Interviewer: What are we starting from?

Designer: A minibinder of 74 residues, directed at an SMI1/KNR4 family protein from Tsukamurella spumae.

The target sequence is: MPFENDGLVPWTPEQVQEVEEQIGPLPQEYRDFVLAVGTGDFSPRVVPSAGIIVDGFLSPLYVANRGGGFDAWVPAEYVPVVSGSGGALAIKTGTGEVFIANYDRGVDLGLEDDPSEEIMSRFLDSWNLLVDQMGSWDSIYE

Interviewer: And the starting design is: SYEERRAILKKQFHATADRLHARMKRERDAAQARLAKVPDPKSPEGKALYVEIYEIKRQFRDEVYAAVREYKAQ

Modelled complex:
């Protein structure tokens, strides 16, 4: 199991319910993952071909608030769930597809306050595909 | 020996990456705590903190890539 030694904290059913009250039903695979494995920081790794370094699964508080004021450029149908440097990974709540949110592109485009699809790139078809692949991504320590 | 030198360089590289990551987390967390106290995150103050958090993370990424480049060049 990737992330076994990272000290991730499983969500309680009450936390899942609270998140879903705020943002609607979570995709099933992601919901199962947060209940069984959880969220928290993990050893940094490089998203292939994107130049983004990811190092954590976002907590229930951050997922429920959709970045609260951090991710003004991410459109409402996406929820950032993986924290990164240069960007984030998000799920499209209606489909479970994984997207890259590229914040460097947002800066290059001069985005202000409005969400933009221009920073969003479809990355993987599902959460489980993402988790399965993350174990093989380059570590910043290798 | 060559093997001993490679082990020393790898250990130094790992220590550098650890320090960079710990620094980024500390600065990010401090900036996020300040942002959480801003009444309107869309205000100029909120936007400035949002930019600060992005720059902290970008600096971390740039420094990590520079450290990787130096390590591999040796």

How does it sit on the target?

Designer: It uses two helices. On the first, Phe13, His14, Ala17 and Asp18 gather around the target's Tyr141, while His21 meets target Pro44 and Asp55. The second runs from Lys47, paired with target Asp113, through Tyr50, Tyr54 and Lys57 to Phe60, Arg61, Val64 and Tyr65, which cover the target's Ile53. All structures and binding outcomes here are computational estimates, and none has been measured. Each candidate is compared with the reference, the best design so far.

Interviewer: What does the swap Y54R do?

Designer: It comes out level in the prediction. On the second helix, Tyr54 lies against target Tyr103 and Val107 and hydrogen-bonds to Asp104. Arginine makes a salt bridge with that aspartate and trades Tyr103 for Phe70, apparently an even exchange. The first helix also shifts some contacts from target Tyr141 toward Trp137, Asp138 and Ile140. The reference stays.

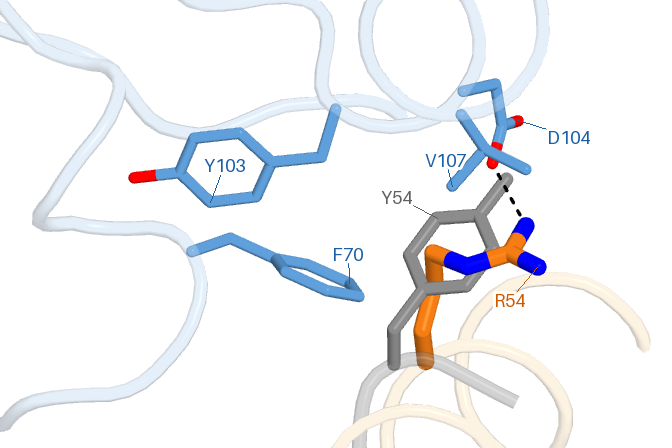
Y54R beside target Phe70, Tyr103, Asp104 and Val107, with the old side chain gray, the new one orange and target residues blue. In every panel, a dashed line is a polar contact in that particular model; the text goes by what most predictions agree on, which may be fewer bonds.

Interviewer: And Y54K?

Designer: The prediction again shows a tie, so it isn't kept. Lysine pairs with target Asp104 and lays its chain along Phe70, Tyr103 and Val107, with a similar shift on the first helix. A long chain with a charged tip seems able to stand in for the ring and its hydroxyl.

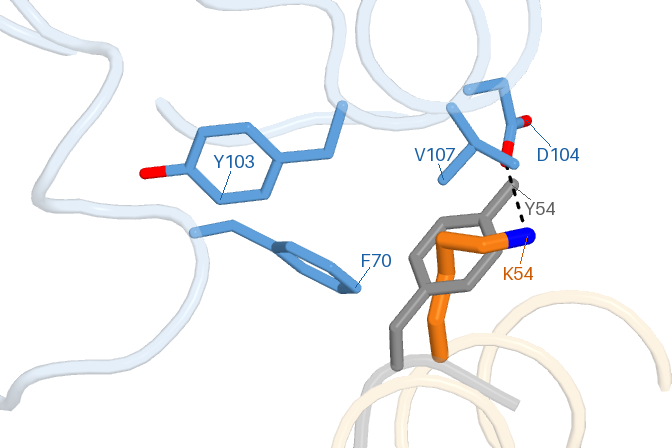
Y54K with target Phe70, Tyr103, Asp104 and Val107.

Interviewer: What about Y54H?

Designer: There is no real predicted change, and tyrosine stays. Histidine preserves the hydrogen bond to target Asp104 and the contact with Tyr103, touching Phe70 and Gly86 in place of Val107. The first helix shifts here too. All these residues offer some packing plus a partner for Asp104, which may explain the tolerance.

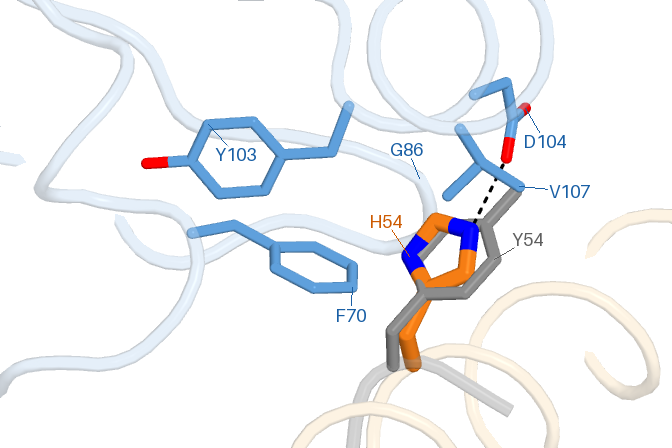
Y54H with target Phe70, Gly86, Tyr103, Asp104 and Val107.

Interviewer: How does R61M fare?

Designer: It comes out behind in the prediction and is dropped. Arg61, on the second helix, both rests on target Ile53 and forms a salt bridge with Asp104. Methionine packs against Ile52, Ile53 and Ser85 but has no charge. The binder's Arg58 picks up Asp104, yet that apparently doesn't replace a residue doing both jobs.

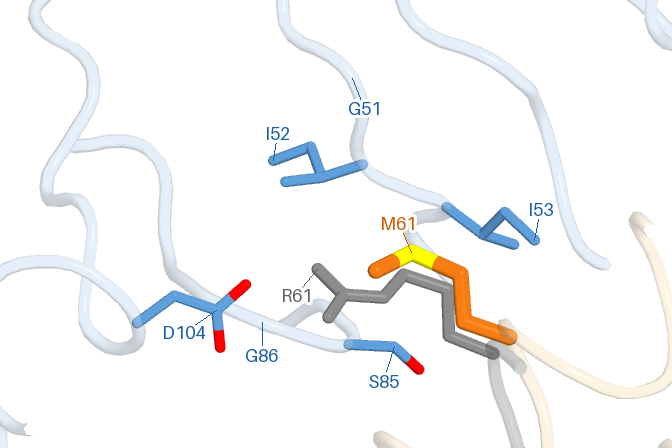
R61M with target Gly51, Ile52, Ile53, Ser85, Gly86 and Asp104.

Interviewer: And V68A, farther along that helix?

Designer: That comes out ahead in the prediction and becomes the reference. Valine only grazes target Ile140, whereas alanine settles against Ile140 and Tyr141. The smaller side chain may let the helix sit closer, and alanine also suits helices better. The binder's His14 moves from Tyr141 to Trp137 and Asp138, but it did so in tied candidates too, so that is unlikely to explain the gain alone.

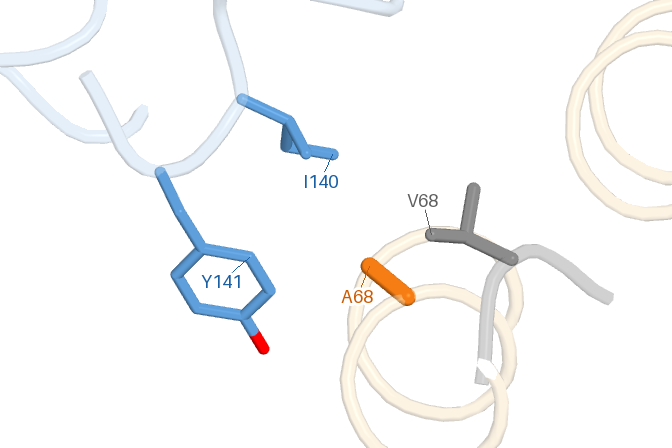
V68A with target Ile140 and Tyr141.

Interviewer: What happens with K57N+F60K?

Designer: The prediction puts the pair behind, and neither is kept. Both sit mid-way along the second helix. Asparagine still touches target Ser85 but loses lysine's hydrogen bond to Ser83. Lys60 hardly reaches target Ile53, where phenylalanine supplied a hydrophobic face. The binder's His21 also loses its bond to Asp55. Either swap could be responsible.

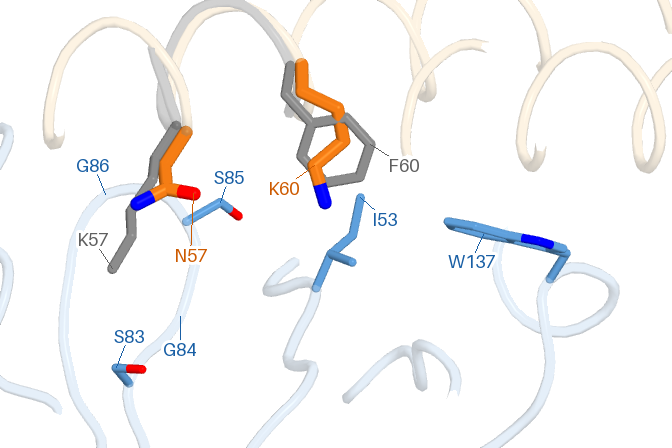
K57N+F60K with target Ile53, Ser83, Gly84, Ser85, Gly86 and Trp137.

Interviewer: And K72L, near the binder's end?

Designer: It comes out about even in the prediction, leaving the reference unchanged. Lysine and leucine both lean on target Tyr141. The carbon portion of lysine presumably already gives that ring the surface leucine would offer.

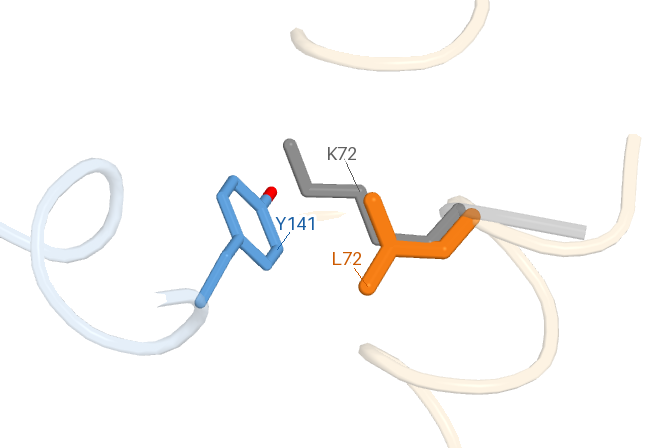
K72L with target Tyr141.

Interviewer: On the first helix, what does H21F do?

Designer: This candidate comes out ahead in the prediction and is carried forward. Histidine touches target Pro44 and hydrogen-bonds to Asp55. Phenylalanine gives up the bond and covers both Ser43 and Pro44. Aromatic rings stack well on proline, so packing on this loop may be worth more than the polar contact. The binder's Tyr54 and Arg61 also gain packing, on target Gly86 and Ile53 respectively.

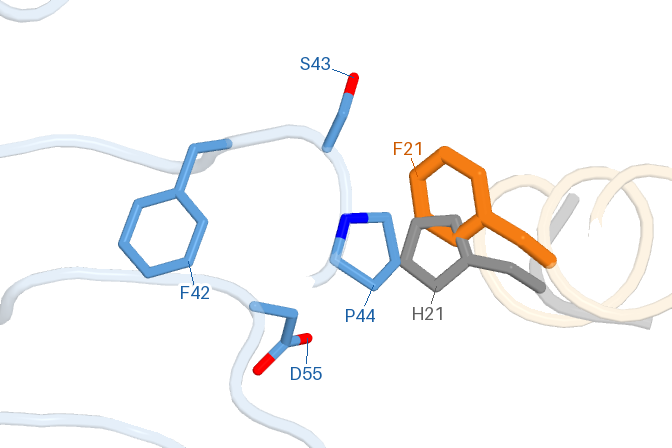
H21F with target Phe42, Ser43, Pro44 and Asp55.

Interviewer: How about Q32K+K72V?

Designer: Together they come out ahead in the prediction, making a new reference alongside V68A and H21F. On the first helix, Gln32 scarcely meets target Asp41, while lysine forms a salt bridge with it. Val72 keeps the contact with target Tyr141. The binder's Arg28, Lys42 and Lys57 gain contacts, and Phe13 and Tyr65 give some up. The new charge pair is a plausible cause, but neither swap appears alone, so the credit stays with the pair.

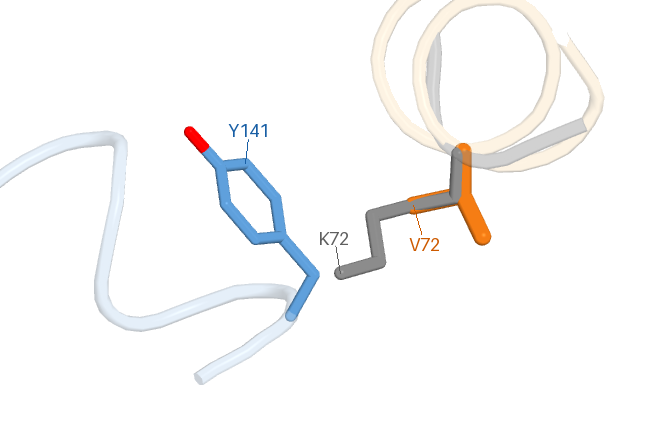
K72V with target Tyr141.

Interviewer: What comes of Y65T?

Designer: It falls behind in the prediction, so Tyr65 remains. On the second helix, that ring spans target Ile53 and Ile140. Threonine makes no lasting contact and is probably too short to cover those hydrophobic side chains, even though the binder's Phe13 regains Ile140.

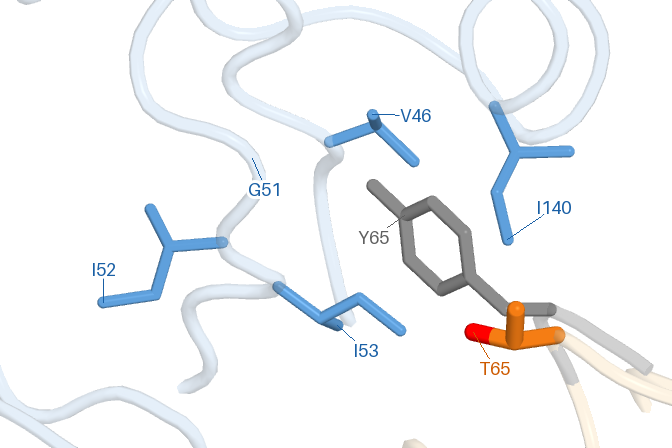
Y65T with target Val46, Gly51, Ile52, Ile53 and Ile140.

Interviewer: And K32R?

Designer: The prediction barely separates them, and lysine stays. Arginine makes the same salt bridge with target Asp41, although the binder's Arg28 stops packing against that residue. Either positive side chain seems to serve.

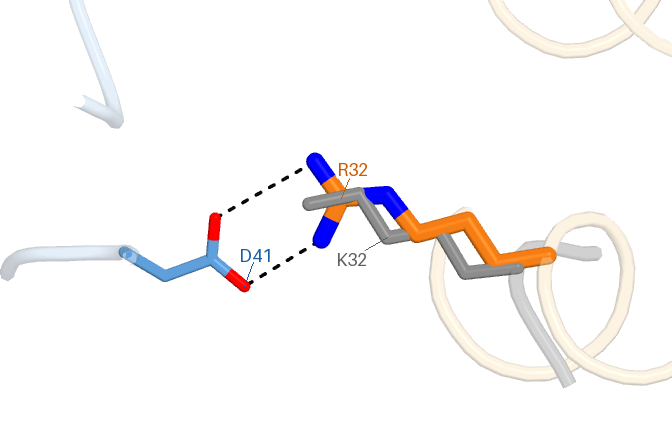
K32R with target Asp41.

Interviewer: What about F13V+Y50V?

Designer: That comes out far behind in the prediction and is discarded. On the first helix, Phe13 touches target Trp137 and Tyr141, and valine keeps only Tyr141. On the second, Tyr50 lies across target Tyr62 and the loop from Gly67 to Gly69, while valine reaches just Gly69 and Phe70. Glycines leave backbone exposed, which suits a flat ring. The binder's Met24, Arg28 and Lys42 lose contacts too. Shrinking rings at distant sites may loosen the whole fit, though I can't divide the loss between them.

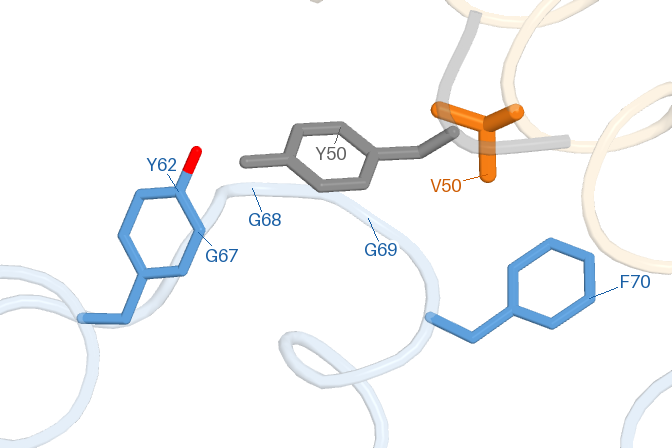
Y50V with target Tyr62, Gly67, Gly68, Gly69 and Phe70.

Interviewer: And K10Y+F60R?

Designer: The prediction leaves it far behind, and it isn't adopted. In the reference, Lys10 on the first helix pairs with target Asp138, and Phe60 nestles among Pro44, Ile53 and Trp137. The candidate has no reliable modelled placement, so I can't describe new contacts. Removing a salt bridge and putting a charge into a hydrophobic patch could each do harm.

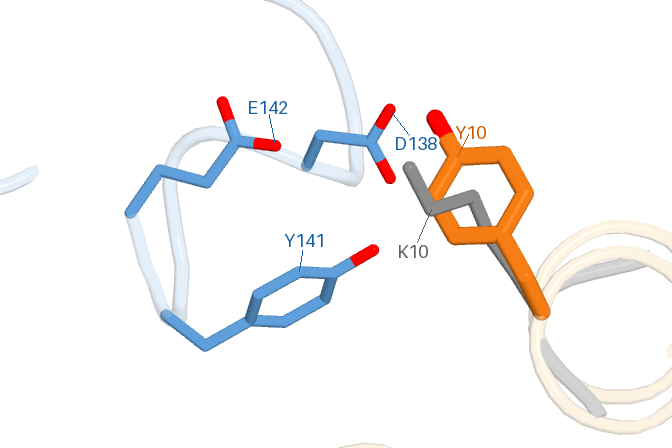
K10Y, laid onto the earlier design's pose, with target Asp138, Tyr141 and Glu142.

Interviewer: How does M24K+Y71F turn out?

Designer: It comes out behind in the prediction, so the reference holds. Met24, on the first helix, rests on target Asp55. Lysine forms a salt bridge there, but the binder's Arg28 loses its own bridge to Asp55, so the new charge may simply displace an existing partner. Near the end of the second helix, Phe71 touches target Tyr141 as tyrosine did. The missing hydroxyl could still matter, since the swaps come together.

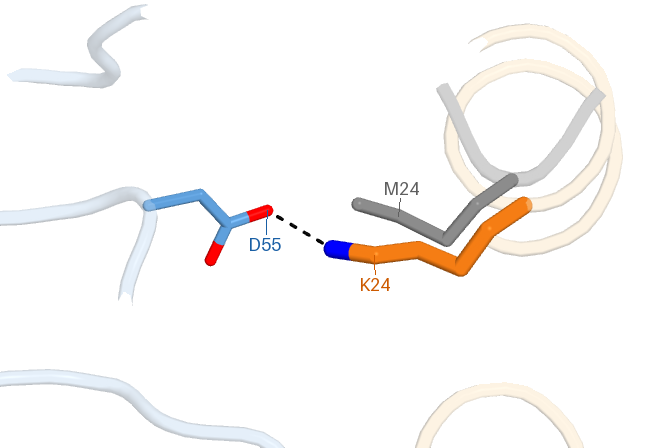
M24K with target Asp55.

Interviewer: What does F13I+K42Y give?

Designer: It lands far behind in the prediction and is set aside. Ile13 retains target Tyr141 but loses Trp137, as do the binder's His14 and Asp18. In the binder's connecting loop, Tyr42 keeps lysine's hydrogen bond to the backbone of target Asn65 and its contact with Gly68, but loses Gly67. Both candidates that replace Phe13 lose its Trp137 contact and trail badly, which suggests the ring matters, although each carries another swap.

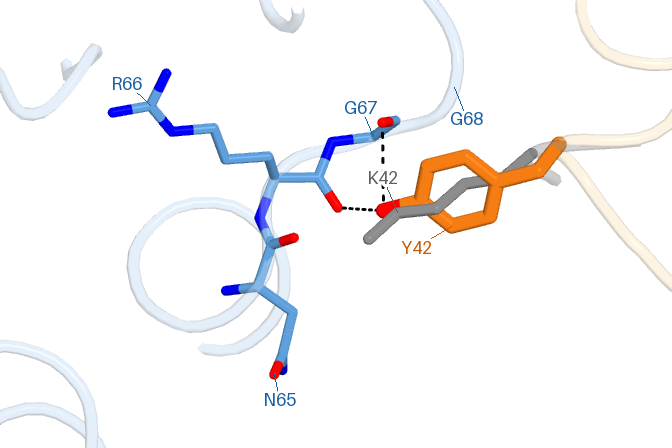
K42Y with target Asn65, Arg66, Gly67 and Gly68.

Interviewer: And R28N?

Designer: The prediction places it behind, and arginine is retained. From the first helix, Arg28 forms salt bridges with target Asp41 and Asp55. Asparagine is short and neutral and holds neither. The binder's Lys25 takes up Asp41, but apparently can't make up for a side chain that reaches both acids.

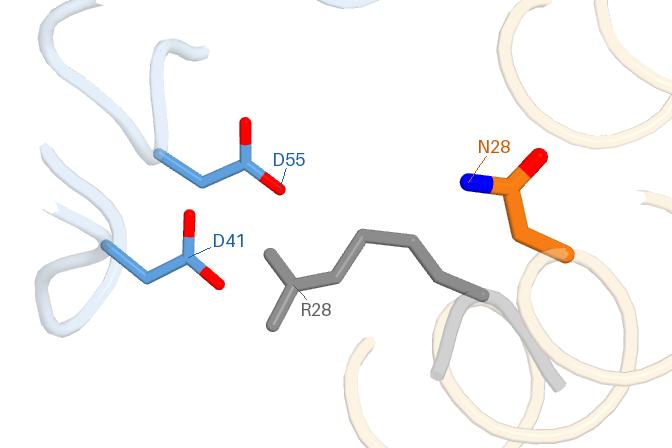
R28N with target Asp41 and Asp55.

Interviewer: What about Y54G?

Designer: It comes out behind in the prediction and isn't kept. Tyr54 here touches target Phe70, Gly86, Tyr103 and Val107 and bonds to Asp104. Glycine keeps none of that and may also destabilize the helix. The binder's Arg58 pairs with Asp104, but Lys57 loses its hold on target Gly84. Given the earlier ties, this position seems to need a substantial side chain with a polar group, though not necessarily tyrosine.

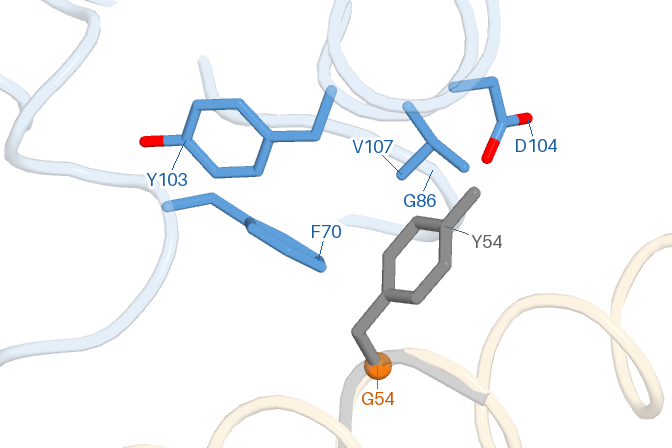
Y54G with target Phe70, Gly86, Tyr103, Asp104 and Val107.

Interviewer: Which design is best overall?

Designer: The one carrying H21F+Q32K+V68A+K72V. It comes out far ahead of the start in the prediction, with a confidently modelled interface.

Its sequence is: SYEERRAILKKQFHATADRLFARMKRERDAAKARLAKVPDPKSPEGKALYVEIYEIKRQFRDEVYAAAREYVAQ

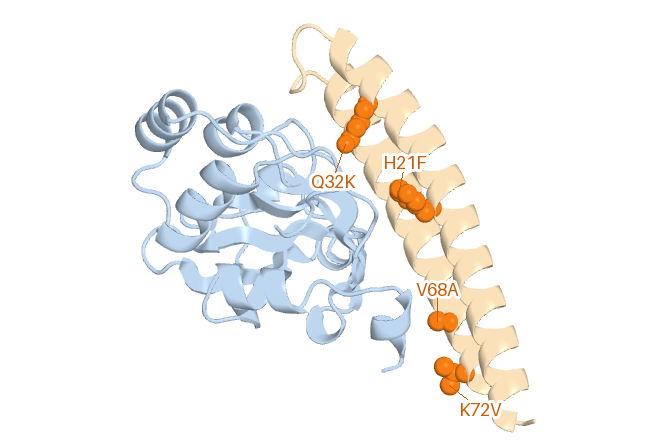
The whole final complex, with the target pale blue, the binder pale orange and side chains that differ from the start as orange spheres.

Interviewer: So what does this target want from a binder?

Designer: The predictions favor hydrophobic cover over the target's Pro44, Ile53, Trp137, Ile140 and Tyr141. The binder supplies it with rings at 13, 21, 60 and 65, plus Val64 and a small alanine at 68. Tyr50 covers the target's glycine loop, and position 54 accepts several side chains that both pack and engage Asp104.

Around that core, they favor positive residues facing the target's aspartates: Arg28 between Asp41 and Asp55, lysine or arginine at 32 for Asp41, and Arg61 for Asp104. Lys10, Lys47 and Lys57 likewise face Asp138, Asp113 and Asp55. The evidence is most direct at binder positions 21, 28, 54, 61, 65 and 68, where single swaps move the prediction.

They disfavor stripping the side chain at 54, shortening Tyr65, and neutralizing Arg28 or Arg61. From paired swaps, and so less certainly, they also argue against shrinking Phe13 or Tyr50, placing a charge at 60, or adding a lysine at 24 that competes with Arg28.